Client: The target is archaeal 30S ribosomal protein S17e: MGKAVPKNVKTRAGILLQVKPELFGAEFEKNKQALGTLGIPFSKTVRNLVTGYITREVKKKANKEKRQQAAKKPVVA

The starting minibinder is: SPEVEGGIAFFIRIIDIALEDVLEKNSKKLLRLLKKIHRELVRLDREEIEEGGASEEYKRRLEEAVEEARRKIDEAEEEVDEKNQ

Folding the sequences together gives this model.
């Protein structure tokens, strides 16, 4: 199951972000606490991996939006 | 096994969480997501039957979870359809 562990983490993190996108932000510790409020039985290892993936995805989405806004500035010429 | 049972518990809990949001927000997008999650639970049930290693208790809990989730999702879909008419 070593290859499948990252897939399981990605799948669970993806579902959580789709179901509760407003619960999570760009801070790992806050996301870990927020995940704990949902009452989902995770092992510590899986919980930390899921939290990390959620945090990374939120940061990635925010950075993508910044790049898209920056690209719009040069277009006005 | 503990990993498999953890998977069922995740799906049960996330379905309940999403159902609350579907009904509160009247969201067809979340309803479609619930149906996808339910299909993953059904696939898990089929895979355990094919492998033949699952305990009778596990098979019973999985079948109960699949059936209860289907019933809840059907009810939520009817409510969403009525509100969107």
């Amino acid at each position: 199951m070593g290859k499948a562990v990252p897939k399981n983490v990605k799948t669970r993190a993806g579902i959580l972000l789709q179901v509760k996108p407003e619960l999570f932000g760009a801070e790992f510790e806050k996301n870990k606490q927020a995940l704990g409020t949902l009452g989902i039985p995770f092992s510590k290892t899986v919980r930390n991996l899921v939290t990390g993936y959620i945090t990374r995805e939120v940061k990635k989405k925010a950075n993508k939006e910044k790049r898209q806004q920056a690209a719009k500035k040069p277009v006005v010429a | 096994s503990p990993e498999v049972e953890g998977g069922i518990a995740f799906f049960i809990r996330i379905i309940d969480i999403a159902l609350e949001d579907v009904l509160e927000k009247n969201s067809k997008k979340l309803l479609r997501l619930l149906k996808k999650i339910h299909r993953e639970l059904v696939r898990l049930d089929r895979e355990e039957i094919e492998e033949g290693g699952a305990s009778e208790e596990y098979k019973r809990r999985l079948e109960e979870a699949v059936e209860e989730a289907r019933r809840k999702i059907d009810e939520a879909e009817e409510e969403v359809d009525e509100k969107n008419q």

Where do they meet?

Consultant: The site includes the target's helical stretch from K7 to V19, neighboring K20, and L38 through F42. The binder's first helix lays F10, I14 and I17 against this largely hydrophobic surface, and its second adds L33 and I37. All structures and outcomes here are computed, not measured.

Client: The first round is D45L, in the binder's second helix. What does it do?

Consultant: The aspartate has no lasting target contact. Replacing it is expected to help, so this becomes the working design. Leucine only grazes target R12, which explains little, though it may suit the helix better.

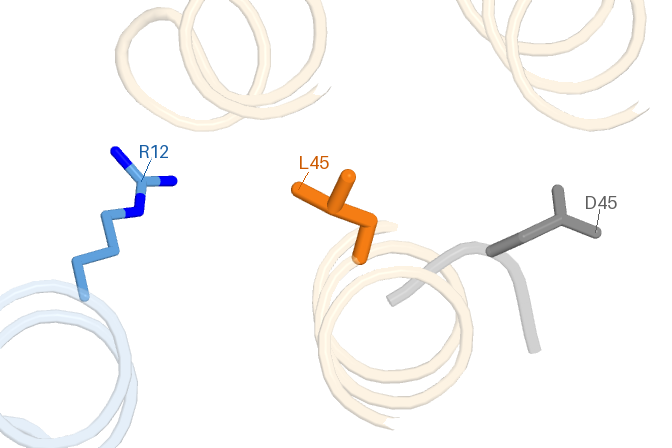
D45L near target R12, with the old binder overlaid on the new pose: old side chain gray, new one orange, target residues blue. Each close-up shows one of several predicted models, with close polar atoms joined by dashes; some don't hold up in repeat predictions, and the text doesn't count them.

Client: What about L41G, removing a leucine that rests on target I15?

Consultant: That is a predicted gain, and it stays. Glycine hardly reaches I15, but binder I37 now meets target Q18 and V19. Losing bulk may let the helix settle differently.

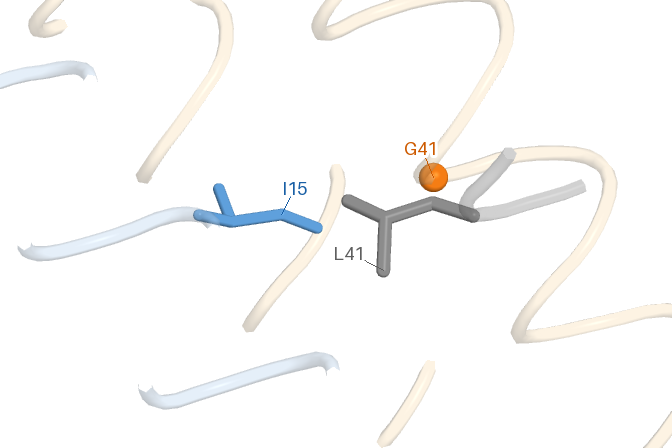
L41G beside target I15.

Client: In the first helix, D21 forms a salt bridge with target K20. How does D21S fare?

Consultant: Predicted affinity falls sharply, so D21 remains. Serine just brushes target V19 and K20, and second-helix contacts with target I15 and Q18 also go. The charge pair may help position the binder.

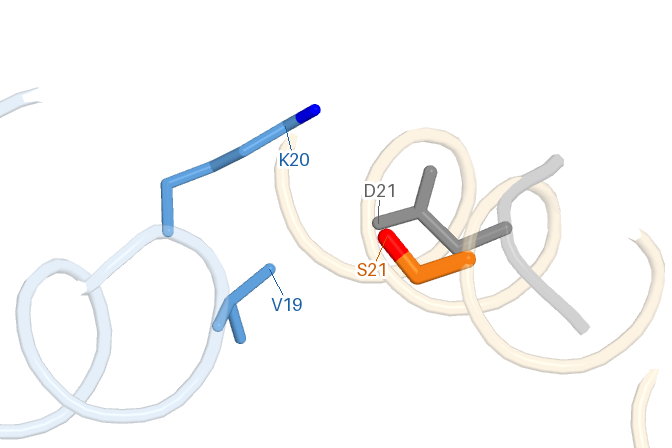
D21S with target V19 and K20.

Client: And I37V, where isoleucine covers target I15, Q18 and V19?

Consultant: It is predicted to be neutral and is not adopted. Valine loses Q18 but keeps I15 and V19, suggesting that the hydrophobic contacts matter more.

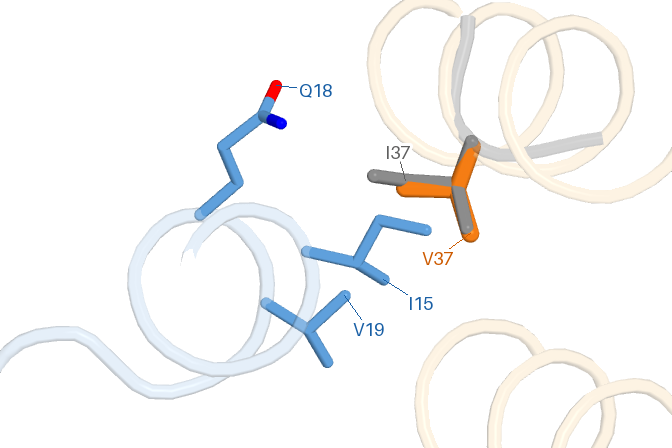
I37V with target I15, Q18 and V19.

Client: Binder F10 nestles among target R12, I15, L16, I40 and F42. What happens with F10E?

Consultant: A large predicted loss follows, so phenylalanine stays. Glutamate pairs with R12 but gives up I15 and L16. A salt bridge probably cannot repay putting a charge into this greasy pocket.

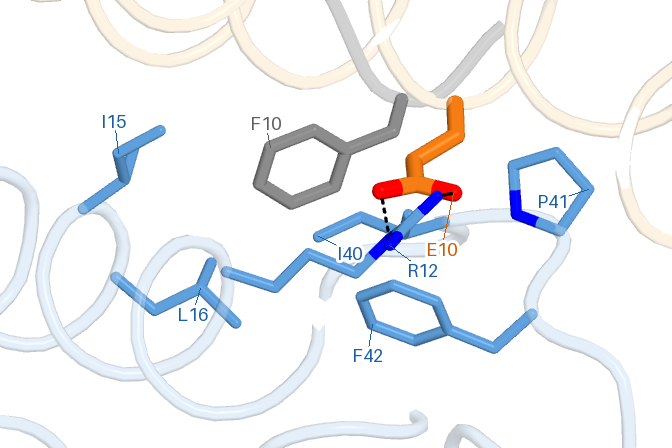
F10E among target R12, I15, L16, I40, P41 and F42.

Client: What about E5S with K36Y? Binder E5, in a loop, skims target P41, and K36 hydrogen-bonds to target Q18.

Consultant: The pair is expected to hurt and is dropped. Serine grazes target R12 and tyrosine grazes Q18, while binder E40 also loses its bond to Q18. Weaker contact there could be the cause, but the edits cannot be separated.

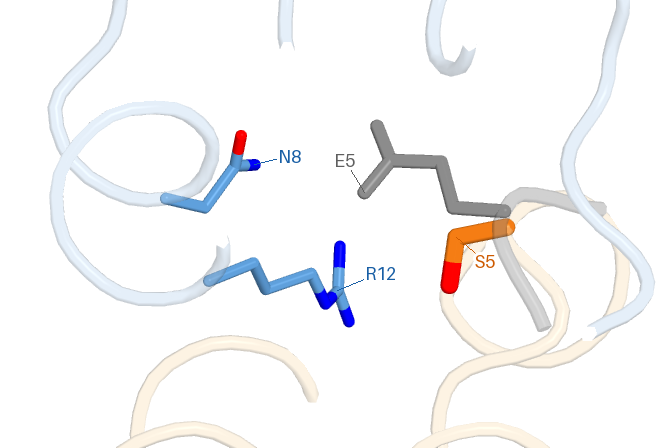
E5S near target N8 and R12.

Client: Binder E48 hydrogen-bonds to target N8 and forms a salt bridge with target R12. What does E48Y do?

Consultant: It is predicted to be strongly deleterious, so we keep E48. Tyrosine finds no stable partner, and binder I37 slips off target Q18 and V19. The glutamate seems to anchor this end of the helix.

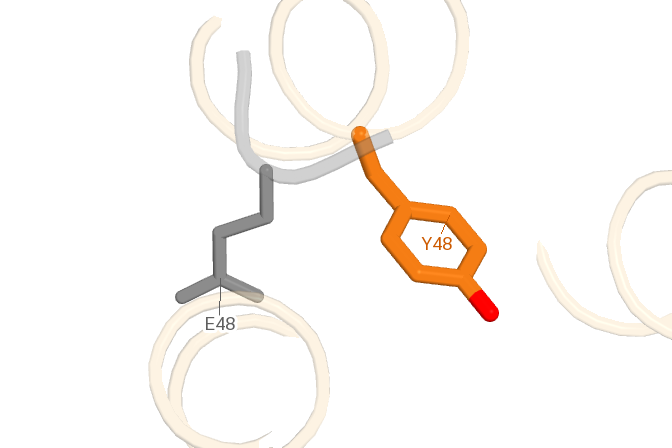
E48Y, with the old binder overlaid on the new pose and no target residue near enough to show.

Client: Next comes I37L with E40A. I37 still covers target I15, Q18 and V19, while binder E40 leans on I15 and hydrogen-bonds to Q18.

Consultant: Together they give a steep predicted loss, and neither is kept. Leucine holds I15 and V19, but alanine makes no lasting contact. Both positions let go of Q18, a plausible cause, though neither edit can be blamed alone.

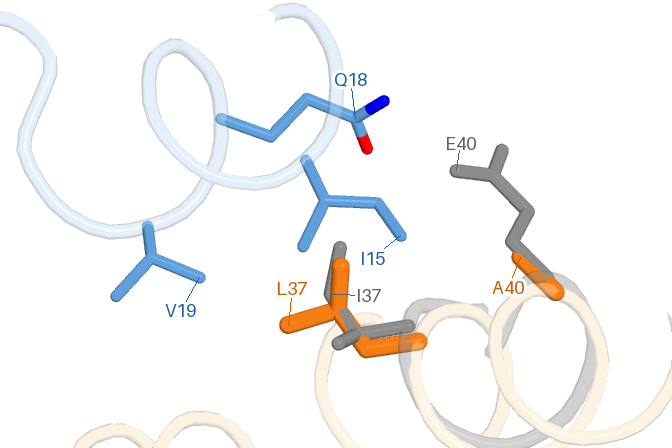
I37L and E40A with target I15, Q18 and V19.

Client: Suppose E40R replaces that same glutamate, alongside G52Y, where the glycine has no regular target contact?

Consultant: Predicted affinity rises, and both edits join the working design. Arginine keeps the hydrogen bond to target Q18 and lies along both Q18 and I15, whereas tyrosine only brushes target N8. Arginine's long chain and polar tip may suit this mixed surface, but the credit belongs to the pair.

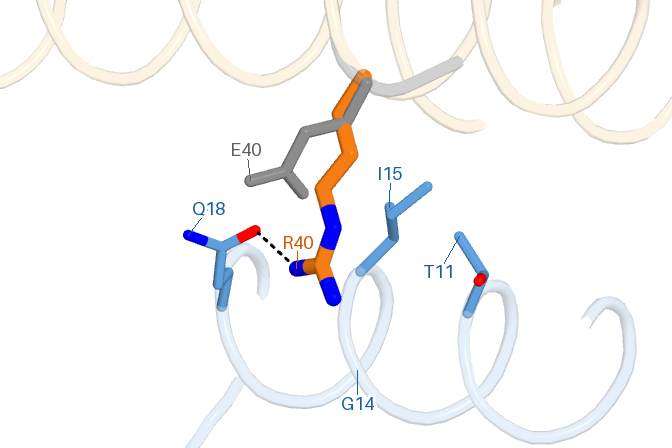
E40R with target T11, G14, I15 and Q18.

Client: What about K59R, in the third helix, where lysine doesn't engage the target?

Consultant: The prediction is essentially unchanged, so K59 stays. Arginine keeps the charge and makes no lasting contact either.

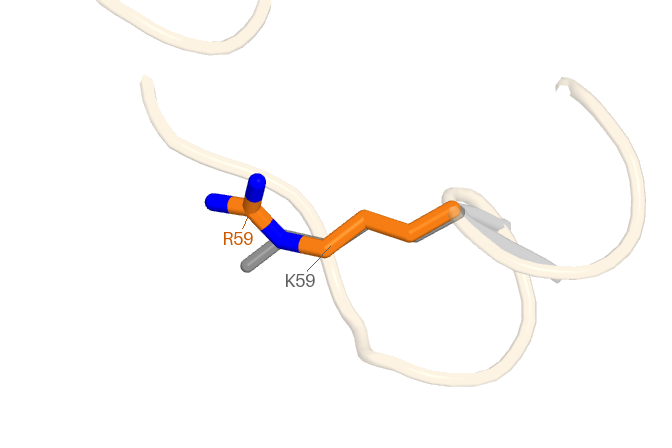
K59R, with no target residue near enough to show.

Client: And E51Q, at a second-helix position also free of stable target contacts?

Consultant: That is predicted to be neutral, and we leave it out. Glutamine also stays clear of the target, so the charge here seems unimportant.

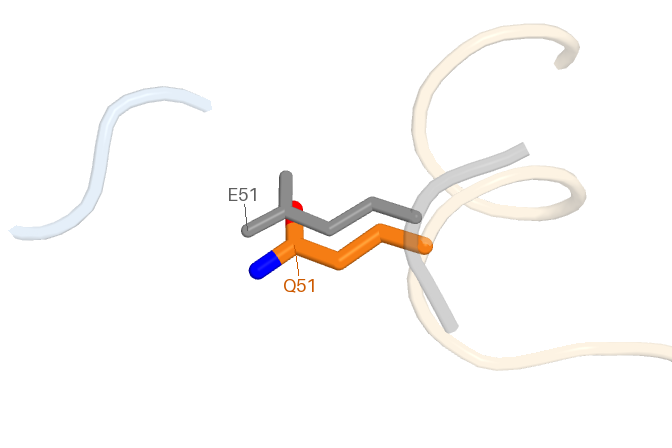
E51Q, with no target residue within drawing range.

Client: Now I37V with G41L, restoring the original leucine? I37 sits on target I15, Q18 and V19, and G41 scarcely meets I15.

Consultant: Predicted affinity holds about level, and the working design stands. Valine loses I15 while leucine picks it up, so they may compensate for each other. Glycine's earlier advantage could therefore depend on its neighbors.

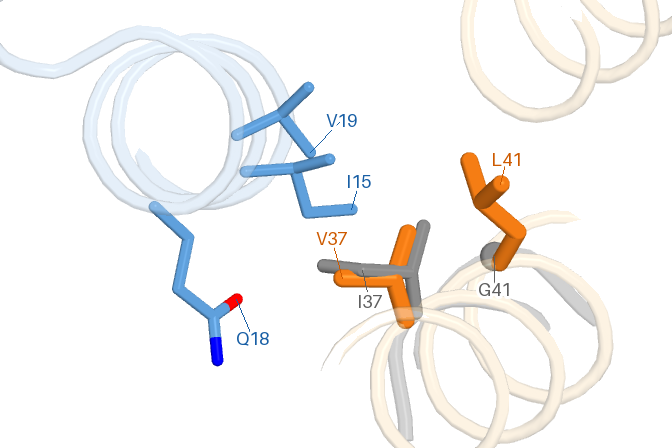
I37V and G41L with target I15, Q18 and V19.

Client: Binder L44 lies against target N8, T11 and R12. How does L44K turn out?

Consultant: It is expected to hurt badly and is set aside. Lysine merely grazes T11, and the salt bridge from binder E47 to target K7 disappears. Leucine probably fits the nonpolar parts of these side chains, whereas lysine brings positive charge near K7 and R12.

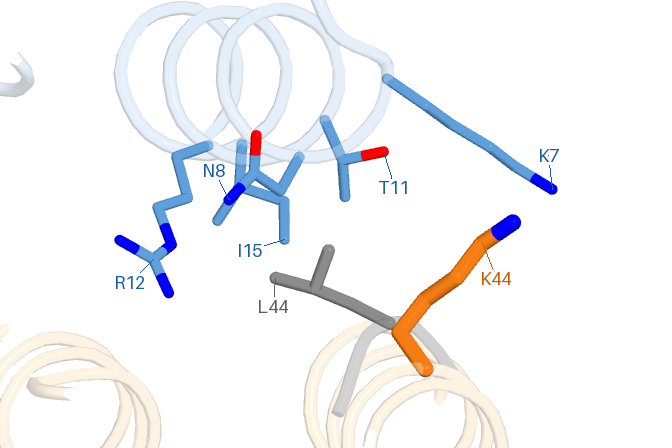
L44K with target K7, N8, T11, R12 and I15.

Client: What of E48T, at the glutamate that bridges target N8 and R12?

Consultant: This is a predicted loss, so E48 remains. Threonine keeps a hydrogen bond to N8 but loses the salt bridge, and binder L44 comes off R12. Retaining N8 may explain why it costs less than tyrosine.

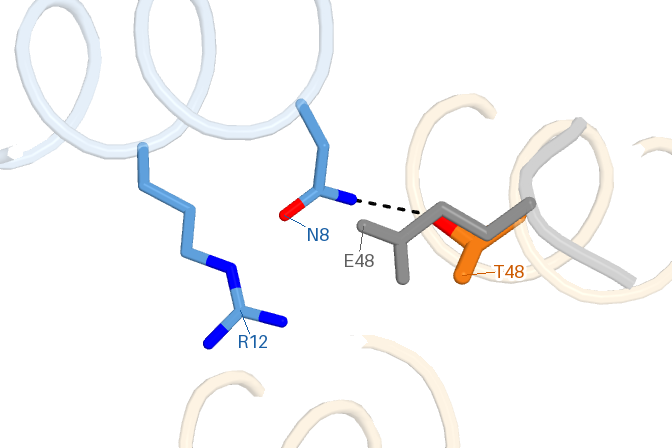
E48T with target N8 and R12.

Client: And F10D, in the pocket where phenylalanine touches target R12, I15, L16, I40 and F42?

Consultant: Predicted affinity falls a long way, and F10 is retained. Like glutamate, aspartate pairs with R12 but abandons I15 and L16, as does binder I14. Both acids suggest that this pocket needs hydrophobic bulk.

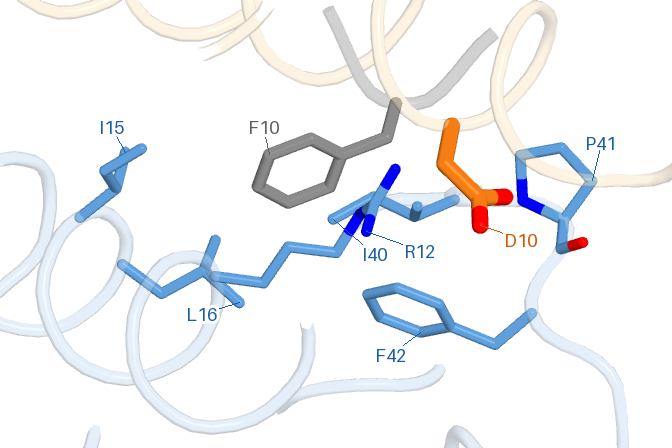
F10D among target R12, I15, L16, I40, P41 and F42.

Client: What does R40H do, given that arginine lies on target I15 and Q18 and hydrogen-bonds to Q18?

Consultant: It is predicted to be highly deleterious, so arginine stays. Histidine keeps I15 but loses Q18 entirely. Its shorter, stiffer side chain probably cannot place a polar group where glutamate and arginine can.

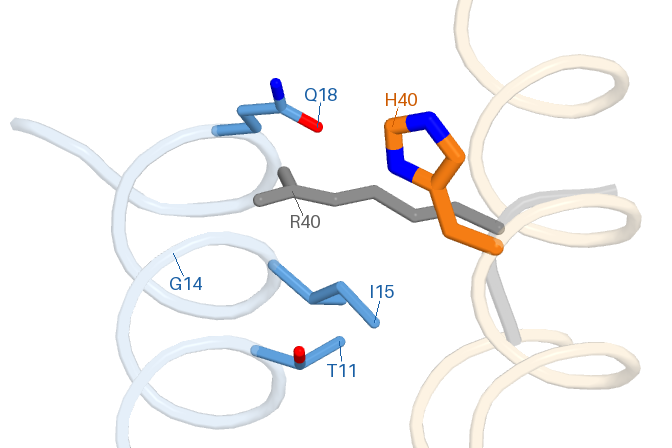
R40H with target T11, G14, I15 and Q18.

Client: Which design is best overall?

Consultant: The one carrying E40R, L41G, D45L and G52Y. It shows a large predicted gain over the start, and its interface is modelled with confidence. Its sequence is: SPEVEGGIAFFIRIIDIALEDVLEKNSKKLLRLLKKIHRRGVRLLREEIEEYGASEEYKRRLEEAVEEARRKIDEAEEEVDEKNQ

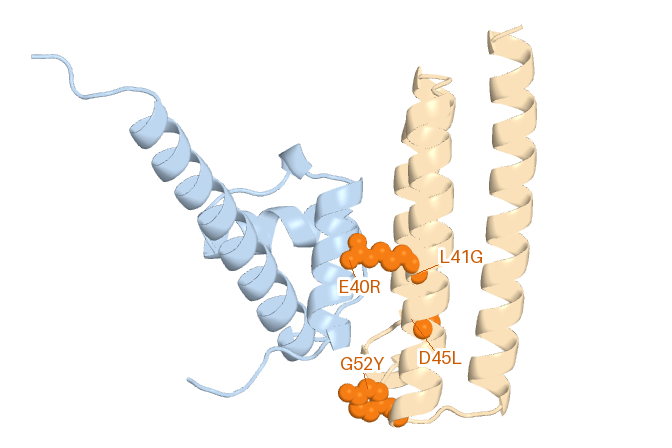
The final complex, with the target pale blue, the binder pale orange and side chains that differ from the start as orange spheres.

Client: So what does this target want from a binder?

Consultant: The predictions favor a hydrophobic center with well-placed polar edges. Binder F10 fills the pocket around target I15, L16, I40 and F42, flanked by binder I14 and I17, while binder R13 hydrogen-bonds to the backbone of target L38. Position 37 suits isoleucine or valine against target V19, and position 44 favors leucine beside target T11.

At the edges, binder position 40 needs a long polar side chain reaching target Q18. Binder E48 engages target N8 and R12, and binder E47 pairs with target K7. Binder D21 is also favored over serine, although its salt bridge is not among the final model's contacts.

The predictions argue against acids at binder position 10, lysine at 44, histidine at 40, and trading away the glutamate at 48.